# Side-chain changes in a minibinder against a Fusobacterium cupin

The target was a cupin type-2 domain-containing protein from Fusobacterium, possibly just one domain of the full protein. The site spanned several β-strands and their neighbouring loops, with hydrophobic side chains lying among histidines and other polar groups.

Target sequence: MLGKVITEHGQVVNNQDIMVVHLHLKEGETIPPHNHPGRRIFFTVVEGEVEVYLNEEETYPLEPKKVLDFDGEARISVKALKESDIFVYLVVKR

Starting binder, 67 residues: LKAKILKAFAENYDYYKDSSVALMYVGYFEDAESDAELYRLAEDLKNADSPALQLLYELAVEAIKNQ

Co-folded model of the target and the binder:
């Protein structure tokens, strides 16, 4: 089959070009600070509402139809303000 | 060391299988290419406040201590 529909959570794609992560966060759930050297990151909210923090300095409230684009050298952390569903795309920099 | 950590994660899958953040981190450990990367991943979890992430931290640290 040419296409694969992915519904699972966690690291759902990992190849030489891209990592894709599917997160479902409960209200109040957090992701601790971490980074992804060598990648460019696109953080997409499908449902819910989160705050993304970069280097524990910059705060980005996100909601459906918004994407946060940042350099993976930055340390990201996340707080879910509501139950949220998220896809993160982490592209290898060339 | 990586194989020991991943074995411990697999043996405890039922305790974190419903945490998408924990599943994401298992993938990060699978991708690690050096012991230094494994140490950094464990350190990032040290102060995590969810039971699933705390379990991954404890399993990783135990494997590191016993290598």
């Amino acid at each position: 089959m040419l296409g694969k529909v992915i519904t699972e959570h966690g690291q759902v794609v990992n190849n030489q070009d891209i990592m894709v992560v599917h997160l479902h966060l409960k209200e109040g759930e957090t992701i601790p600070p971490h980074n992804h050297p060598g990648r460019r990151i696109f953080f997409t909210v499908v449902e819910g509402e989160v705050e993304v923090y970069l280097n524990e300095e910059e705060t980005y409230p996100l909601e459906p139809k918004k994407v946060l684009d940042f350099d993976g050298e930055a340390r990201i952390s996340v707080k879910a303000l509501k139950e949220s569903d998220i896809f993160v795309y982490l592209v290898v920099k060339r | 060391l990586k194989a020991k950590i991943l074995k411990a994660f697999a043996e405890n899958y039922d305790y974190y299988k419903d945490s998408s953040v924990a599943l994401m981190y298992v993938g990060y450990f699978e991708d690690a290419e050096s012991d230094a990367e494994l140490y950094r991943l464990a350190e990032d979890l040290k102060n995590a406040d969810s039971p699933a992430l705390q379990l991954l931290y404890e399993l990783a640290v135990e494997a590191i201590k016993n290598q």

All structures and binding outcomes described here were computed, and none was measured.

In the starting model, binder helix 2 supplied most of the interface, from S20 against target H9, L23 and H24 to D31 against target Q11 and N14. On helix 3, binder D44 rested against target H34 and formed a salt bridge with target R75. A loop and helix 4 reached target T30 and P32. A script chose each change and applied it to the best design so far.

## 1. Y28→D

Binder Y28, on helix 2, lay against target M19 and H36 and hydrogen-bonded to the histidine. With Y28→D, the design was predicted to bind about as tightly as the starting one, which stayed in place.

The aspartate kept the bond to H36 but gave up the ring's packing, and binder D31 lost its bond to target Q11. Meanwhile binder M24 settled against target H34, and binder Y25 against target P32 and H34. These gains may have offset the losses.

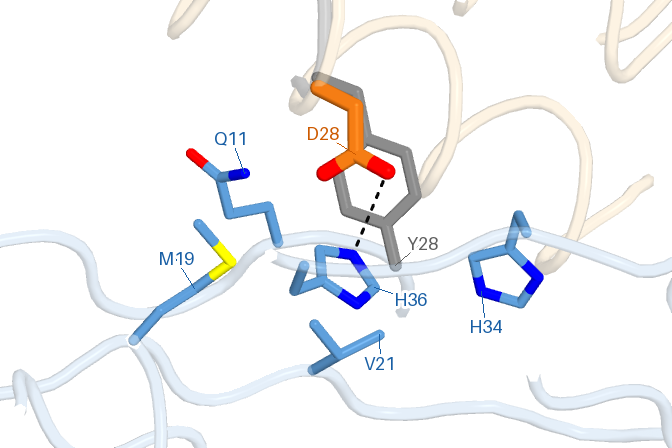
Y28→D, with the old side chain in gray, the new one in orange, and target Q11, M19, V21, H34 and H36 in blue. Each close-up shows one of several predicted models, with close polar atoms joined by dashes; the discussion ignores those that don't recur across predictions.

## 2. S20→F

Binder S20, on helix 2, nestled against target H9, L23 and H24 and hydrogen-bonded to the H24 backbone. Carrying S20→F, the binder was severely impaired in predicted binding relative to the starting design.

The model could no longer place it reliably on the target. A phenyl ring has no hydroxyl to offer the backbone, and it was probably too large for the space.

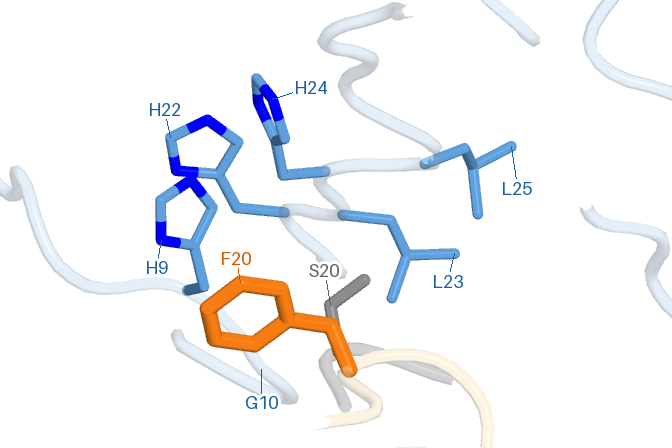
S20→F beside target H9, L23 and H24.

## 3. L45→Q

Binder L45, on helix 3, only grazed target P32. In the prediction, L45→Q seemed to hurt binding, and the leucine stayed.

The glutamine made no persistent contact, and the salt bridge between binder D44 and target R75 disappeared. The leucine may have mattered mainly within the binder, holding its neighbour in position.

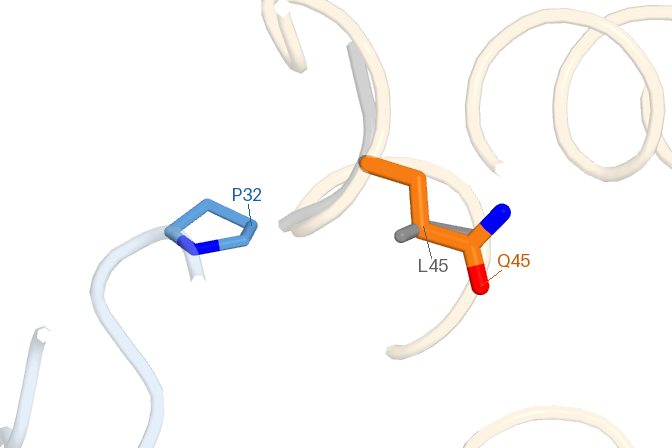
L45→Q beside target P32.

## 4. S20→N

S20→N put an amide in place of the serine that bonded to the backbone of target H24. This variant showed greatly reduced predicted binding and was set aside.

No dependable binding mode emerged. Asparagine can both donate and accept hydrogen bonds, so polarity alone was apparently insufficient. Serine's size and geometry probably counted too.

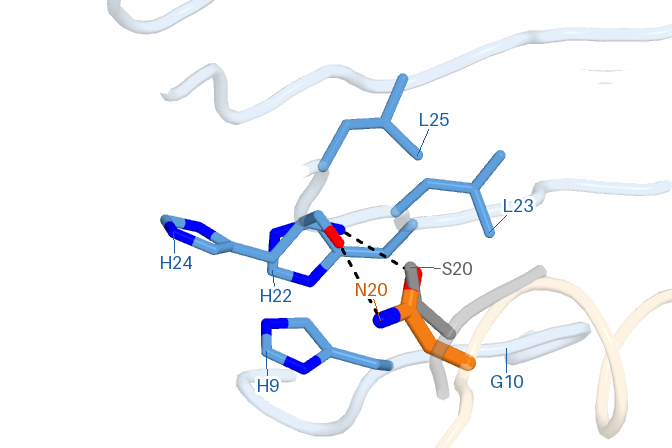
S20→N with target H9, L23 and H24.

## 5. S20→L

S20→L placed an aliphatic side chain where the serine met target H9, L23 and H24. The result was modelled as a far looser binder than the starting design.

Its position on the target was uncertain. Although target L23 offered a hydrophobic partner, any benefit was presumably outweighed by crowding and the loss of the hydroxyl.

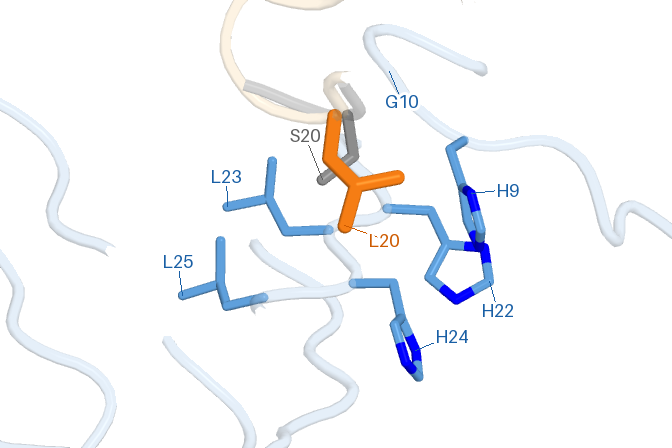
S20→L, laid onto the earlier design's pose, with target H9, L23 and H24.

## 6. Y28→S

Y28→S removed the ring that spanned target M19 and H36. With this change, the binder was impaired in computed binding, so the tyrosine was retained.

The serine merely brushed target Q11. Aspartate had also lacked the ring but still reached H36, which suggests that keeping some contact with that histidine mattered.

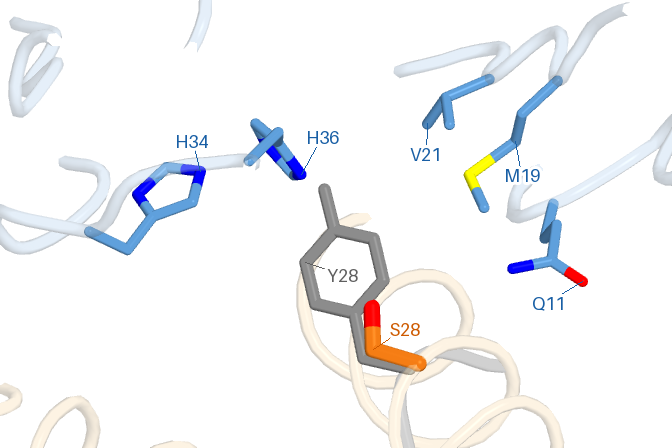
Y28→S with target Q11, M19 and H36.

## 7. D49→Q

Binder D49, in a loop, hydrogen-bonded to target T30. D49→Q appeared neutral for predicted binding and was not carried forward.

The glutamine found no lasting partner, so the original bond seemed dispensable. Polar contacts on loops often contribute little because water can satisfy the same groups.

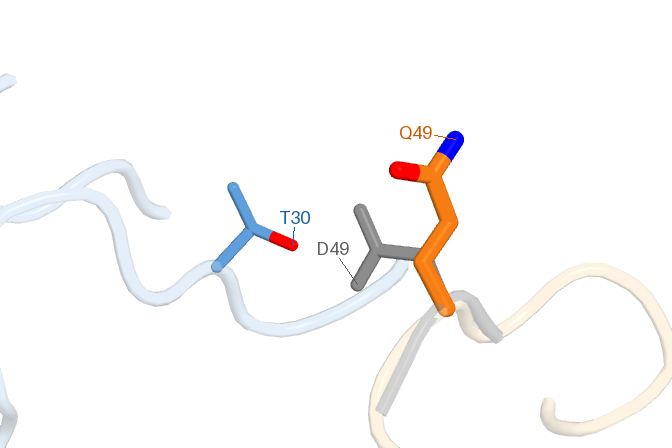
D49→Q beside target T30.

## 8. L53→Y

Binder L53, on helix 4, rested on target P32. The L53→Y variant showed weaker predicted binding than the starting design.

The tyrosine left the proline, lay against target E29, and hydrogen-bonded to both E29 and the backbone of target T30. Such bonds carry a cost in displaced water, and they apparently did not repay the lost hydrophobic contact.

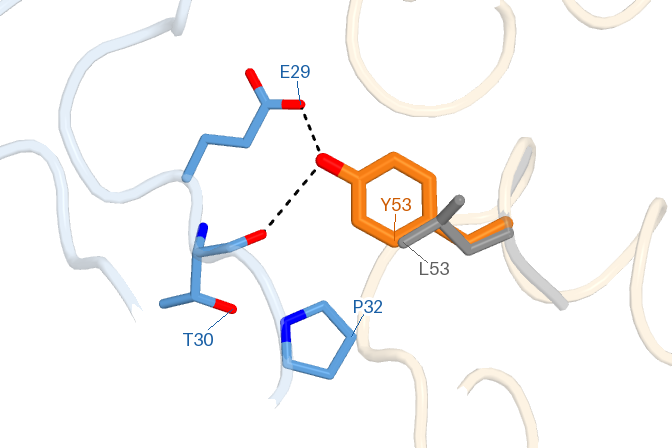
L53→Y with target E29, T30 and P32.

## 9. S20→P

S20→P exchanged the serine bonded to target H24 for a compact, rigid ring. The resulting design was predicted to bind much more loosely than the starting one.

The model again failed to settle on an arrangement. Proline lacks both the hydroxyl and a backbone NH, and it may also have distorted helix 2. With aromatic, amide and aliphatic replacements faring likewise, the site appeared to need serine's particular fit.

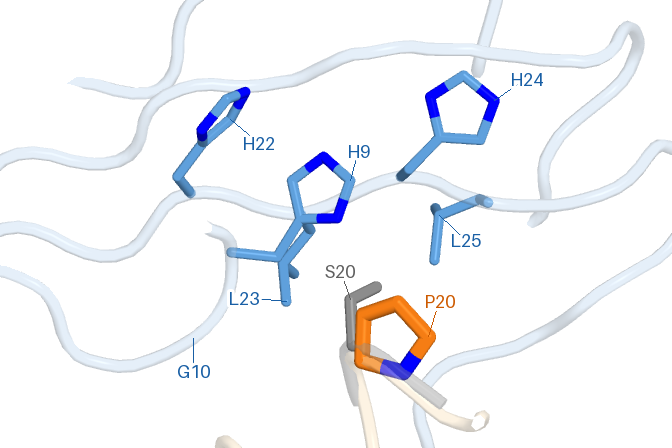
S20→P near target H9, L23 and H24.

## 10. L23→T

Binder L23, on helix 2, leaned against target H9. Carrying L23→T, the binder lost predicted affinity relative to the starting design, which remained the best so far.

The threonine made only glancing contact with target G10. It is shorter than leucine, and its β-branch suits a helix less well, so either reduced packing or a less stable helix could have been responsible.

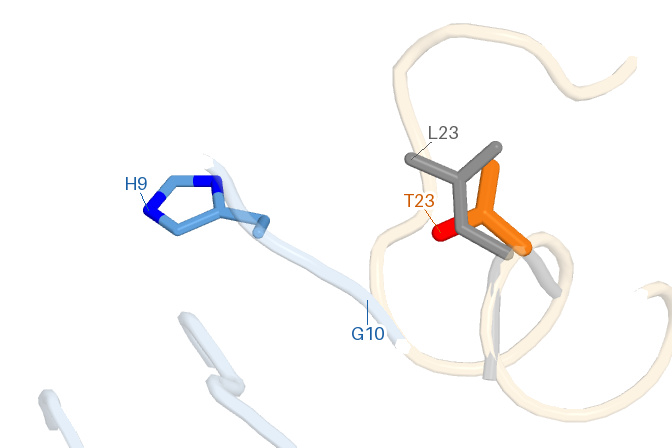
L23→T with target H9 and G10.

## 11. G27→S

Binder G27, on helix 2, scarcely reached target Q11. G27→S seemed to help binding in the prediction, and this became the best design so far.

The serine packed against Q11, although binder L23 slipped off target H9. A small side chain plausibly filled a gap left by glycine, and it may also have made the helix less flexible.

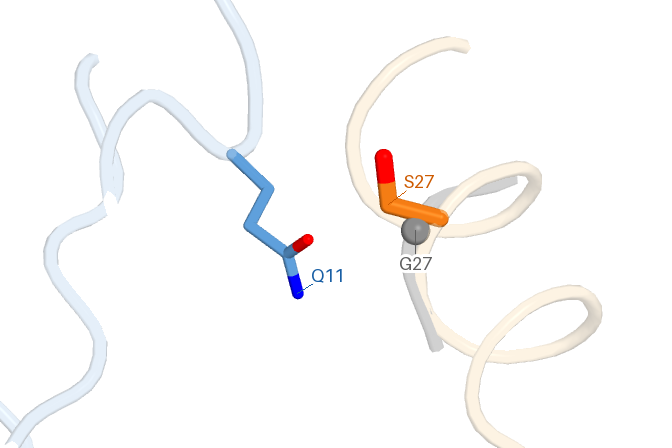
G27→S beside target Q11.

## 12. R40→E

Binder R40, on helix 3, had no consistent contact with the target. The R40→E variant showed essentially the same predicted binding as the G27→S design, and the arginine was kept.

The glutamate just skimmed target N35. Tolerance of a charge reversal suggested that this position lay outside the working interface.

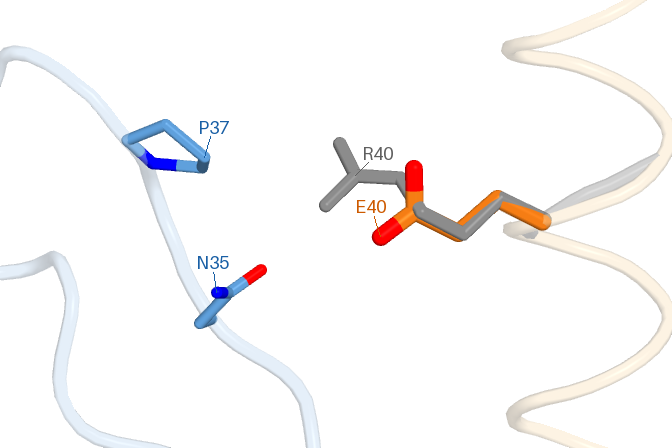
R40→E with target N35 and P37.

## 13. Y25→F

Binder Y25, on helix 2, made only light contact with target P32 and H34. Y25→F produced a binder predicted to be tighter than the best design so far, and it was carried forward alongside G27→S.

The phenylalanine packed against both residues. Without a hydroxyl needing water or a bonding partner, the ring could probably sit closer to the proline and histidine rings.

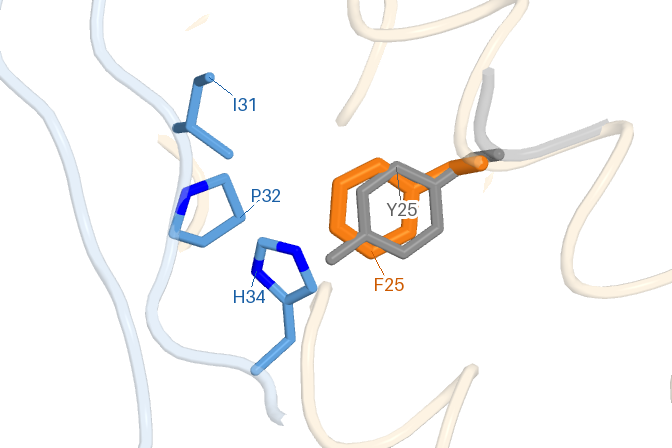
Y25→F with target I31, P32 and H34.

## 14. L45→I

L45→I moved the branch point of the helix 3 leucine that grazed target P32. With it, the binder was about unchanged in modelled binding, and G27→S/Y25→F remained the best design so far.

The isoleucine touched P32 just as lightly. Unlike glutamine, it preserved leucine's aliphatic character and volume, which was probably what the position required.

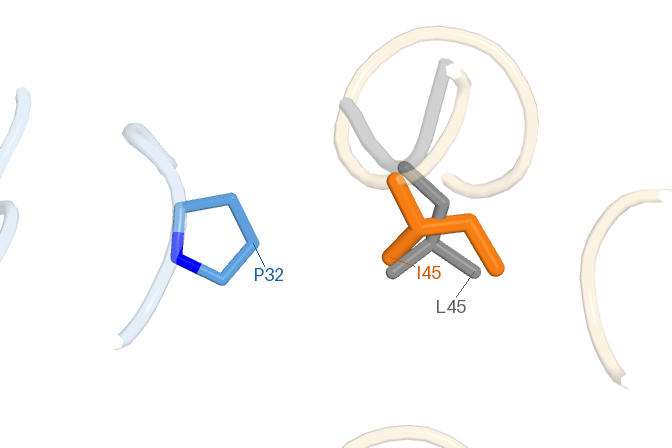
L45→I beside target P32.

## 15. D31→K

Binder D31, on helix 2, hydrogen-bonded to target Q11 and N14. D31→K appeared to weaken computed binding and was dropped.

The lysine lost those bonds and lay against target M19, with its positive charge near target R39. Binder S27 gained a hydrogen bond to target Q11, while binder Y28 gained packing against target H34 and recovered a bond to target H36 that had lapsed in the best design so far. Repulsion and the loss of the aspartate's bonds likely outweighed these additions.

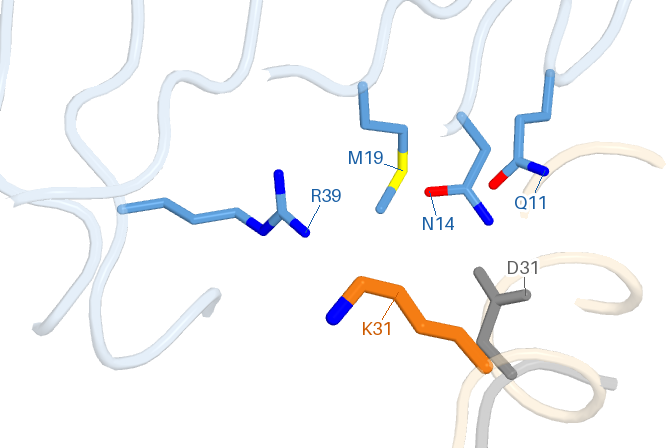
D31→K with target Q11, N14, M19 and R39.

## 16. L45→F

L45→F introduced an aromatic ring where the leucine lightly met target P32. The variant showed reduced predicted binding compared with the best design so far.

Despite its size, the phenylalanine made no sustained contact with the target. Hydrophobicity alone seemed insufficient, perhaps because a broad, flat ring fitted poorly among the binder's helices.

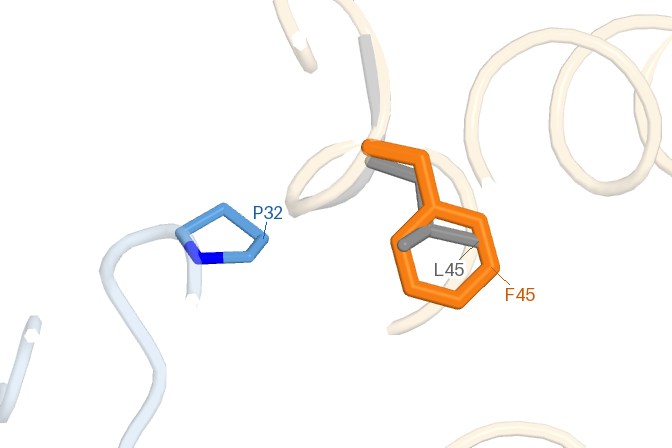
L45→F beside target P32.

## 17. L45→E

L45→E put a negative charge at the same position on the fringe of target P32. The result was predicted to be a far looser binder than the best design so far.

The glutamate did not engage the target. Over on helix 2, binder Y28 came off target M19 while gaining a hydrogen bond to target H36. That shift fitted a structural role for L45, since a charge in a partly buried position could disturb how the helices pack.

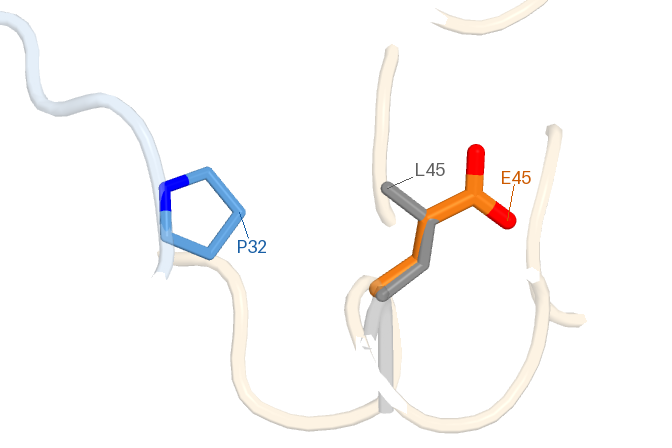
L45→E beside target P32.

## 18. F25→L

Binder F25 sat against target P32 and H34. Carrying F25→L, the binder was impaired in predicted binding, so the phenylalanine stayed.

The leucine held on to neither residue. Taken with the tyrosine result, this suggested that the patch favored the reach and flat face of an aromatic ring without a polar tip.

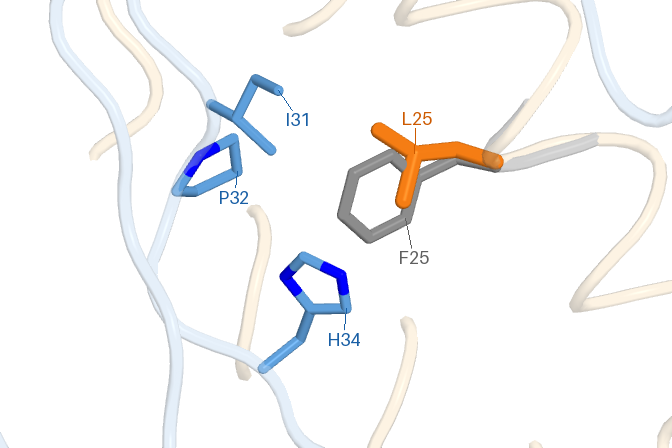
F25→L with target I31, P32 and H34.

## 19. L23→E

In the best design so far, binder L23 only brushed target G10. L23→E seemed to hurt modelled binding and was not adopted.

The glutamate found no stable partner, and binder S20 lost its packing against target H9. Since threonine had also been unfavorable, the leucine may have supported this part of the interface even when it made little direct contact.

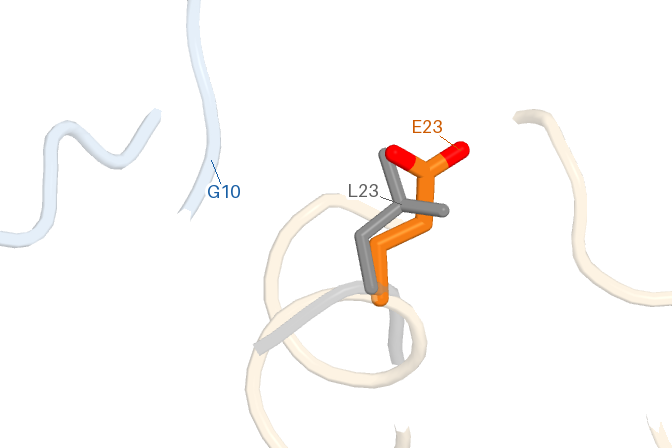
L23→E beside target G10.

## The best design and what the target wants

The best design overall was G27→S/Y25→F. It was predicted to bind far better than the starting design, and its interface was modelled with confidence.

Final sequence: LKAKILKAFAENYDYYKDSSVALMFVSYFEDAESDAELYRLAEDLKNADSPALQLLYELAVEAIKNQ

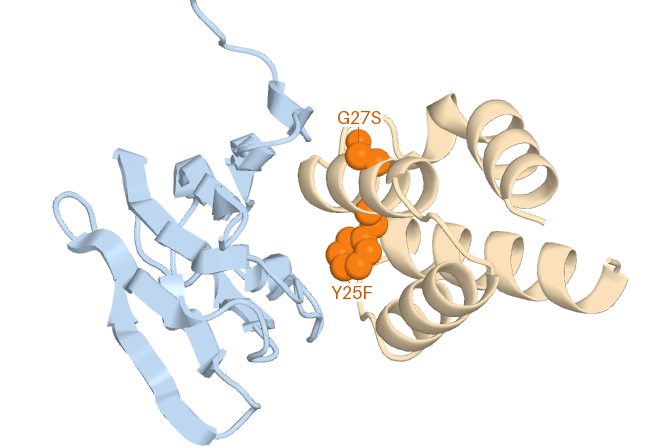
The whole final complex, with the target in pale blue, the binder in pale orange and the side chains changed by G27→S/Y25→F as orange spheres.

The predictions favored an interface carried by binder helix 2. Its most sensitive position was S20, where a small hydroxyl-bearing residue bonded to the backbone of target H24. They also favored phenylalanine at binder position 25 against target P32 and H34, serine over glycine at 27 against target Q11, and aspartate over lysine at 31, bonded to target Q11 and N14. Binder position 28 appeared to need a side chain able to engage target H36, as tyrosine and aspartate did.

Beyond that helix, the predictions preferred leucine to tyrosine at binder position 53, against target P32. Leucine at binder position 23 and leucine or isoleucine at 45 seemed to provide indirect support. Binder V21 on target I31, binder M24 on target V21 and L23, and the salt bridge from binder D44 to target R75 were all present in the final model, but those positions were never varied. Binder positions 40 and 49 each tolerated the one change tried.

The predictions argued against replacing binder S20, bringing a positive charge near target R39, putting polar or aromatic side chains at binder position 45 or polar ones at 23, and trading hydrophobic packing on target P32 for hydrogen bonds nearby.